Mutating a nanobody against a Pseudomonas carrier domain

One valine stands out on this target, a carrier domain-containing protein from Pseudomonas, because all three CDR loops of the starting nanobody meet on it. Every structure and binding outcome here is computed, and none is measured.

Target: MCSATAAALQTQVMNDVLGLCARLLKVTQEQLHAGQNFFALGGSSLQALQLCALLEQRHPQLCGEDGIDLTLIVGTATLGEFVDALLQGAVGRPVGAISEGEL

Starting nanobody: QVQLVETGGGLVQPGGSLRLSCTASGFDSDNAYLRWVRQAPGKGLEWLSGIIVGIGLPTYADSVKGRFTISRDNAKNTLYLQMNSLQPDDTAVYFCAAFNLPSGRGYSYAGFKDYWGQGTQVTVSS

In silico complex, binder last:
């Protein structure tokens, strides 16, 4: 798997995260960027659960058996870091020629 | 029954420091998110910092980064907030809050509960 494909996925997932955040927080997507923190934007714990559930529906390949790990949104400083953590977690899942079995 | 109790608030001069504590009783989870939130007079709730039990991974709001430090003593089930370089704009009631980090999908969150303390007043004034 080449780095250009990984960059395209990162961009797609980042845009989807920003769009979902805009919907949940009732702001325009233009007001959001990767350097922001979900809770500093006024996101609630319930909305964090909702974000993870909606991302699971859009990107099931980012999920483990139990769905998206909520620790990823609470444990990262920015939405960009959250997306990077989601993609790192997906490296061990079978998606084409991506490496196997690792967290 | 779960109780979170904040202590350590008080009156401090600008530039001063305080250390807040949040002691949990009836709440003992190896997989929880703990956080500090404040409410200034006439304002809404403002998230400040959070940390995950065991893993750590502290995060901070831009308004307090570099001045505030979150930490936890697992043995005492106590969450701390070290506040340095305090200014009048930091005047607020400070709450600790906690919720368990469930794995899995929406209905597996049926036991999800967000617990809040009663708050402790911090006043920064000369």
């Amino acid at each position: 798997m080449c780095s250009a494909t990984a960059a395209a996925l990162q961009t797609q997932v980042m845009n989807d995260v920003l769009g979902l955040c805009a919907r949940l927080l009732k702001v325009t997507q233009e007001q959001l960027h990767a350097g922001q923190n979900f809770f500093a934007l006024g996101g609630s714990s319930l909305q964090a659960l909702q974000l993870c559930a909606l991302l699971e529906q859009r990107h099931p390949q980012l999920c483990g058996e139990d769905g998206i790990d909520l620790t990823l949104i609470v444990g990262t400083a920015t939405l960009g870091e959250f997306v990077d953590a989601l993609l790192q977690g997906a490296v061990g899942r079978p998606v084409g020629a991506i490496s196997e079995g690792e967290l | 029954q779960v109780q979170l109790v904040e202590t350590g608030g008080g009156l401090v001069q600008p530039g001063g420091s305080l250390r807040l504590s949040c002691t949990a009783s009836g709440f003992d989870s190896d997989n929880a998110y703990l956080r500090w939130v404040r409410q200034a007079p006439g304002k809404g709730l403002e998230w400040l910092s959070g940390i995950i039990v065991g893993i750590g991974l502290p995060t901070y709001a831009d308004s307090v980064k570099g001045r505030f430090t979150i930490s936890r003593d697992n043995a005492k089930n106590t969450l701390y907030l070290q506040m340095n370089s305090l200014q009048p704009d930091d005047t607020a009631v400070y709450f600790c809050a906690a919720f368990n980090l469930p794995s899995g999908r929406g209905y597996s969150y049926a036991g999800f509960k967000d617990y809040w303390g009663q708050g402790t007043q911090v006043t920064v004034s000369s």

Numbering runs sequentially along each chain, without an antibody scheme. The valine is target Val74, touched by binder Tyr33, Ile52 and Leu101. The binder's CDR3 also covers target Ser45 and Leu49, while its framework Trp47 rests against target Asn37, Phe39 and Ala40. All mutations are in the binder, and each variant is built on, and compared with, the best design so far.

1. The binding prediction for Tyr33Met is a large loss. In CDR1, Tyr33 lays its ring against target Val74, and with methionine there is no reliable bound structure. A flexible chain may be a poor substitute for that broad, rigid surface.

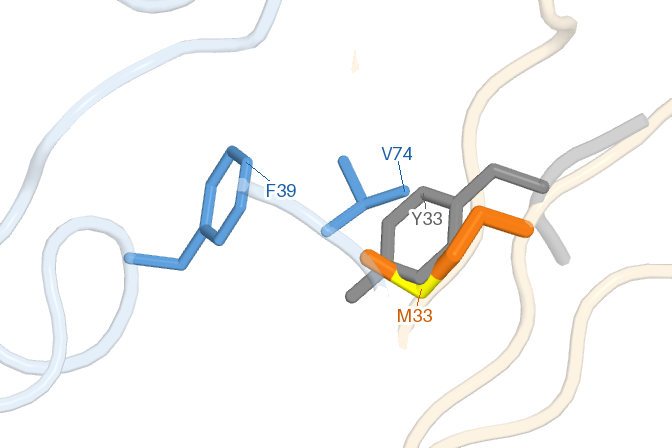
Tyr33Met near target Phe39 and Val74, with the old side chain gray, the new one orange and target residues blue. Here and below, any dashes link polar atoms that lie close in one sampled model; the text follows the consensus of the predictions, so the two can differ.

2. Against the starting design, Tyr33Leu is predicted to bind far more weakly. Leucine could in principle suit target Val74, yet the complex again cannot be placed with confidence. Both substitutions suggest that hydrophobicity alone is insufficient and that tyrosine's shape or hydroxyl matters.

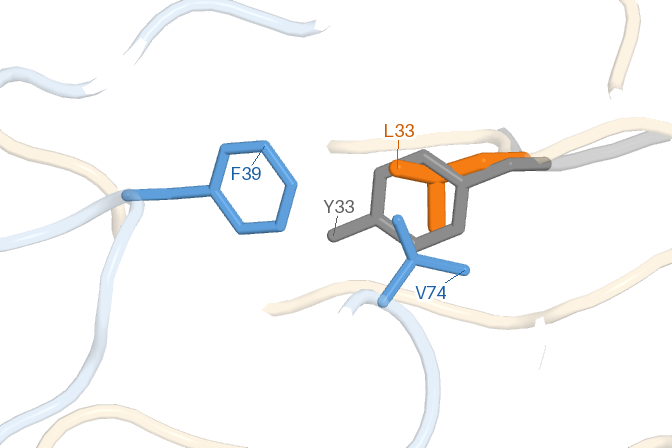
Tyr33Leu beside target Phe39 and Val74.

3. With Thr59Glu, the binder is predicted to be much looser. Thr59 in CDR2 sits against target Thr76 and Ala77, whereas the variant has no convincing binding mode. A longer, charged side chain may be hard to fit against this loop.

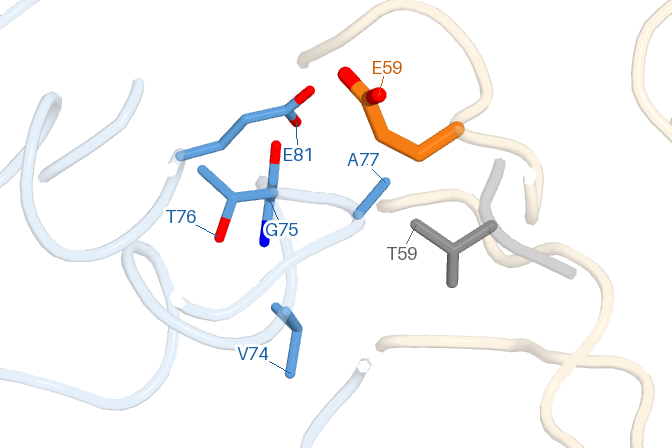
Thr59Glu with target Val74, Gly75, Thr76, Ala77 and Glu81.

4. The expected effect of Asp28Thr is that binding stays about the same. Neither residue keeps contact with the target from this CDR1 position. Binder Pro102 settles onto target Leu70 without evident benefit, and the starting design stays.

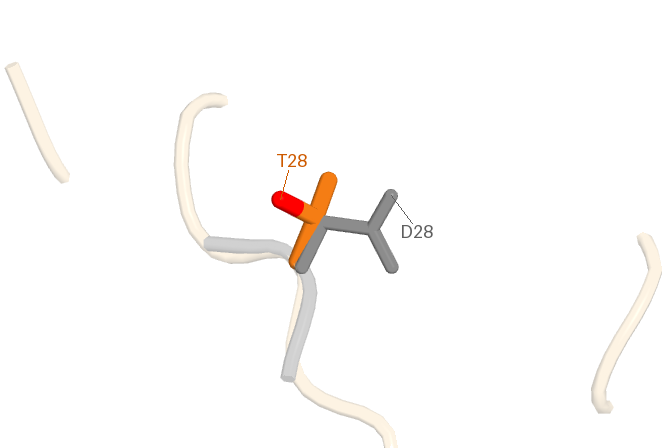
Asp28Thr, with no target residue close enough to draw.

5. Taken together, Tyr33Asp, Pro102Phe, Ser103Lys and Asp114Leu severely impair predicted binding. Beforehand, Tyr33 touches target Val74, Pro102 grazes target Leu70, Ser103 has no lasting contact and Asp114 hydrogen bonds to target Ser45. Afterwards no dependable pose emerges. Losing the ring and the hydrogen bond could explain this, but no single mutation can be blamed.

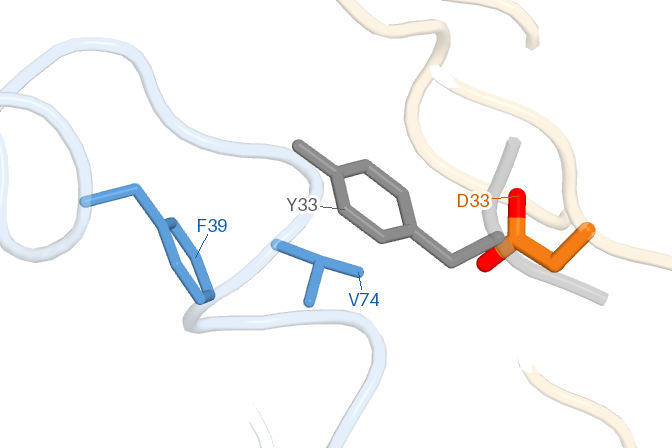
Tyr33Asp near target Phe39 and Val74, with the variant laid onto the earlier design's pose.

6. For Ala32Tyr, the computed result is a gain in binding. Neither side chain has a steady target contact, so the contacts do not explain it. The larger residue might support CDR1 next to Tyr33. This variant becomes the best design so far.

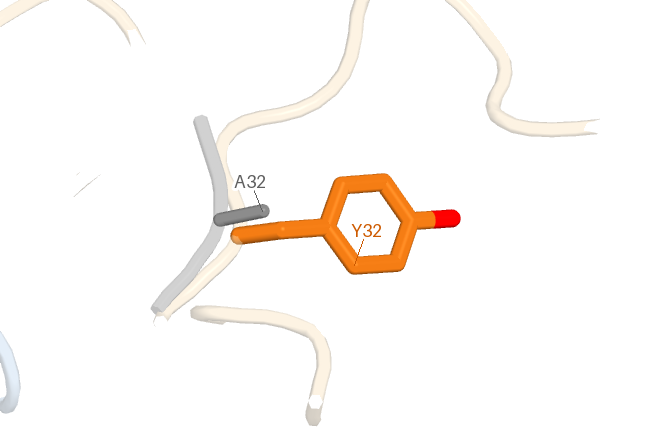
Ala32Tyr, with no target residue within drawing range.

7. Compared with the best design so far, Arg35Leu is modelled as far weaker. Arg35 in CDR1 only brushes target Ser45, yet leucine leaves no trustworthy complex. The arginine's charge or hydrogen bonding may help organize the surrounding binding surface.

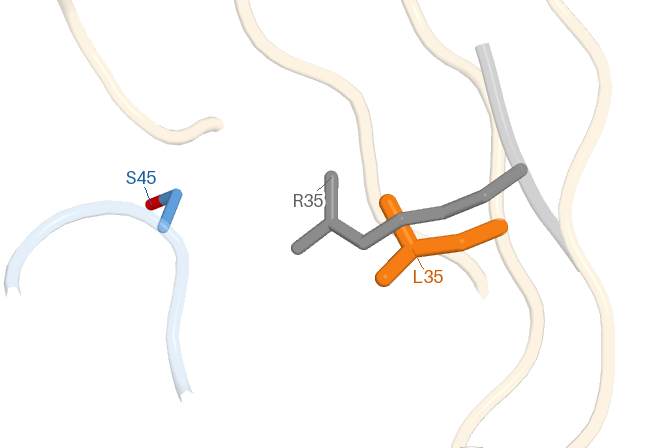
Arg35Leu next to target Ser45.

8. Gly54Ser gives a binder predicted to be much looser. This CDR2 position makes no consistent contact either way, but binder Leu101 loses its packing against target Leu70. Glycine permits backbone angles that serine disfavors, so the effect may travel through loop shape.

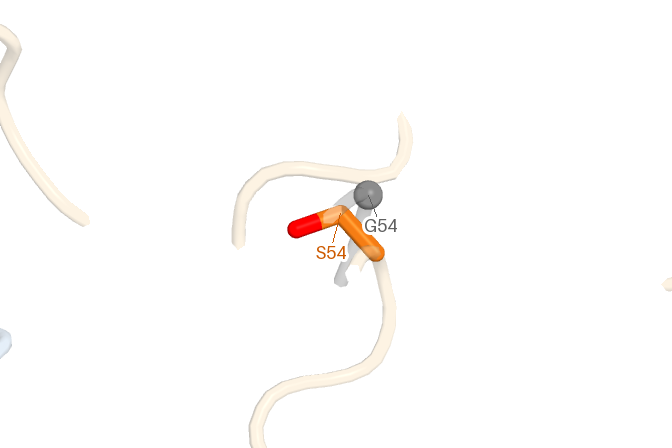
Gly54Ser, with no target residue near enough to show.

9. Leu57Trp is expected to weaken binding. Leu57 in CDR2 lies against target Gly75, which tryptophan only skims. A glycine in a helix leaves a shallow surface close to the backbone, and leucine probably fits it better than a bulky, rigid indole.

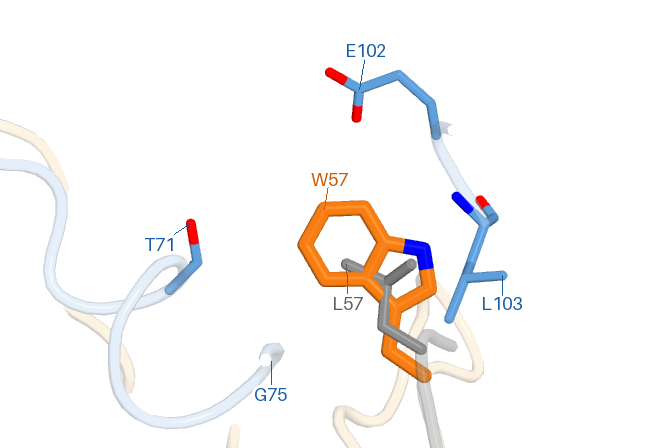
Leu57Trp with target Thr71, Gly75, Glu102 and Leu103.

10. Taken together, Asp28Thr, Asn100Tyr, Tyr109Phe and Gly111Asn improve predicted binding. Only position 109, in CDR3, steadily touches the target, and both rings there meet target Leu46, Leu49 and Gln50. Dropping the hydroxyl may suit the two leucines, or the other mutations may steady the loops. The credit cannot be divided, though Asp28Thr alone is neutral in variant 4. All four are carried forward.

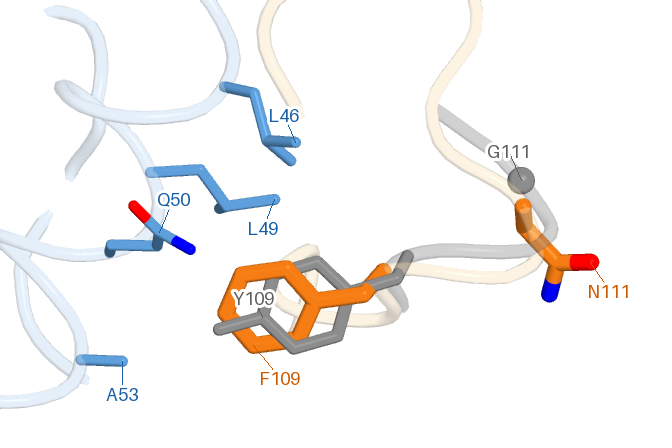
Tyr109Phe and Gly111Asn with target Leu46, Leu49, Gln50 and Ala53.

11. The prediction for Leu34Glu is a gain in binding. Neither residue holds a target contact from this CDR1 position, so the reason is unclear. An indirect effect on neighboring Tyr33 and Arg35 is possible. Glu34 joins the best design so far.

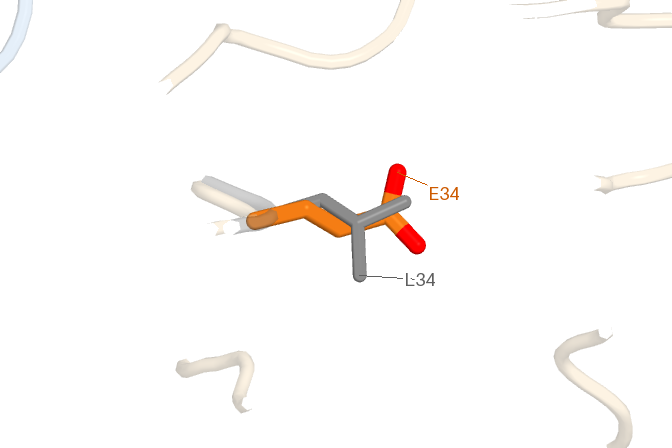
Leu34Glu, with no target residue close enough to appear.

12. Relative to the best design so far, Asp114Tyr is computed to bind far more weakly. Asp114 in CDR3 hydrogen bonds to target Ser45, while tyrosine meets target Pro94 in a different pose. A small carboxylate pairs well with a serine hydroxyl, and the ring may not fit in its place.

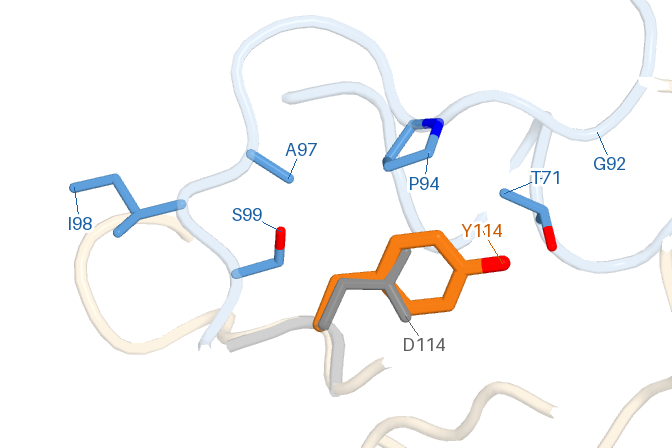
Asp114Tyr near target Thr71, Pro94 and Ile98, with the old binder laid onto the new pose.

13. With Thr59Tyr, the modelled binder is much looser. Position 59 leaves target Thr76 and Ala77 for Asn37 and Ala40 as the pose shifts. Binder Trp47 loses those last two partners, and binder Leu57 comes off target Gly75. New contacts with target Ser45, Asp69 and Leu70 do not compensate. Together with Thr59Glu, this suggests there is room only for a small residue.

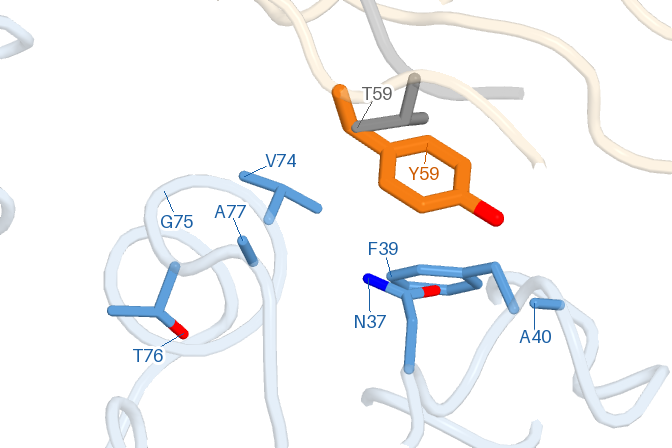
Thr59Tyr among target Asn37, Ala40, Gly75, Thr76 and Ala77.

14. The expected effect of Phe99Val is neither stronger nor weaker binding. This CDR3 residue keeps target Ser45 but no longer reaches Val74. Binder Leu101 also loses target Val74, and binder Thr59 loses target Thr76. The hydrogen bond to Ser45 passes from binder Asp114 to Arg35, which may help the interface absorb the change. Phe99 stays.

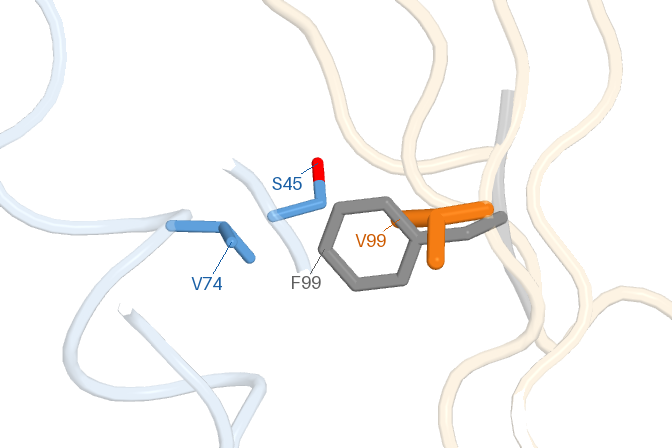
Phe99Val with target Ser45 and Val74.

15. Arg105Tyr does not appreciably move predicted binding. Arg105 in CDR3 forms a salt bridge with target Glu56 in the starting design, but by now it only grazes target Glu65 and Asp66, as does tyrosine. Such a glancing approach to acidic residues apparently gains little from a positive charge. Arg105 is retained.

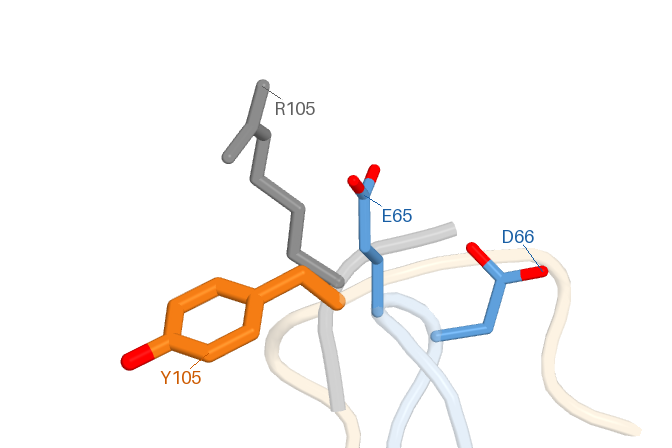
Arg105Tyr near target Glu65 and Asp66.

16. For Phe112Met, the computed result is a loss of binding. Both CDR3 side chains touch target Ser45, Leu46 and Leu49. The variant even adds contacts, from binder Phe99 to target Phe39 and from binder Arg105 to target Gly67 and the Glu65 backbone. Contacts alone therefore miss the cause, but a rigid ring probably fills this patch better than a flexible chain.

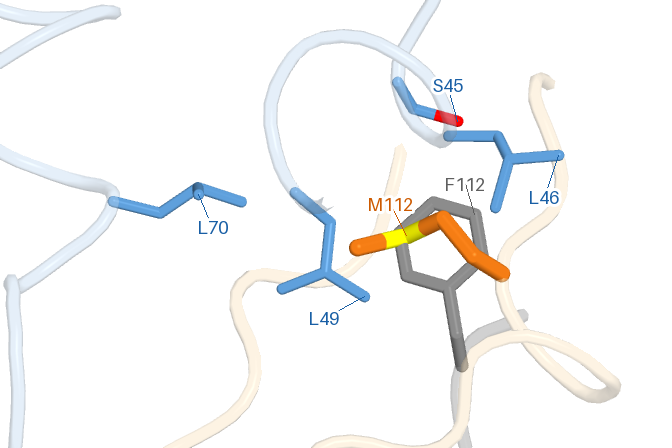
Phe112Met with target Ser45, Leu46, Leu49 and Leu70.

17. Against the best design so far, Phe112Glu is predicted to be far weaker. Glutamate stays on target Ser45 and hydrogen bonds to it, but gives up Leu46 and Leu49. Binder Phe99 again picks up target Phe39. The hydrogen bond seems poor compensation for lost packing and a charge beside two leucines.

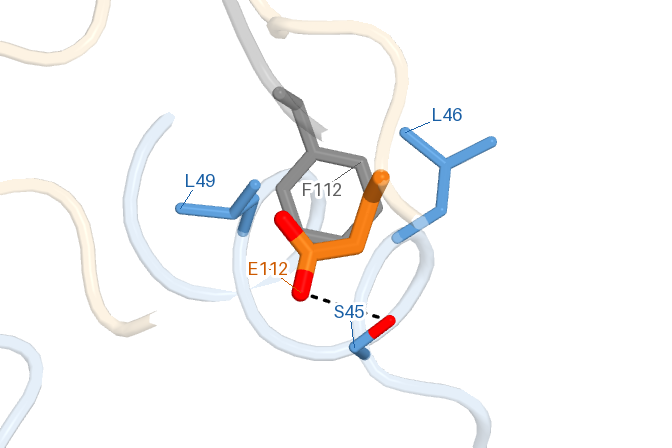
Phe112Glu beside target Ser45, Leu46 and Leu49.

The best design overall is variant 11, carrying Asp28Thr, Ala32Tyr, Leu34Glu, Asn100Tyr, Tyr109Phe and Gly111Asn. It is predicted to bind far better than the start, with moderate confidence in the modelled interface.

Final nanobody: QVQLVETGGGLVQPGGSLRLSCTASGFTSDNYYERWVRQAPGKGLEWLSGIIVGIGLPTYADSVKGRFTISRDNAKNTLYLQMNSLQPDDTAVYFCAAFYLPSGRGYSFANFKDYWGQGTQVTVSS

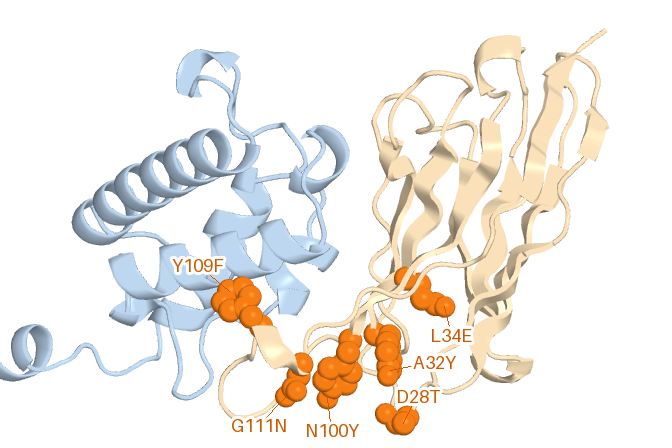
The final complex, with the target pale blue, the binder pale orange and side chains that differ from the start as orange spheres.

So what does this target want? The predictions favor hydrophobic cover over two helical patches. Binder Tyr33, Ile52, Phe99 and Leu101 surround target Val74, with Leu101 and Pro102 on target Leu70. Binder Phe109 and Phe112 cover target Leu46 and Leu49, with Tyr107 on target Leu49 and Cys52. The aromatic residues at 33 and 112 beat every replacement tried, whereas 99 tolerates valine.

Around those patches, the favored binder keeps Trp47 against target Asn37, Phe39 and Ala40, leucine at 57 against target Gly75, and a compact threonine at 59. It also offers target Ser45 a hydrogen bond partner, here Asp114. The predictions argue against extra bulk at 57, 59 and 114, glutamate at 59 or 112, and swapping Arg35 for leucine or Gly54 for serine. They also reward looking beyond direct contacts, since Tyr32 and Glu34 each improve computed binding without steadily touching the target.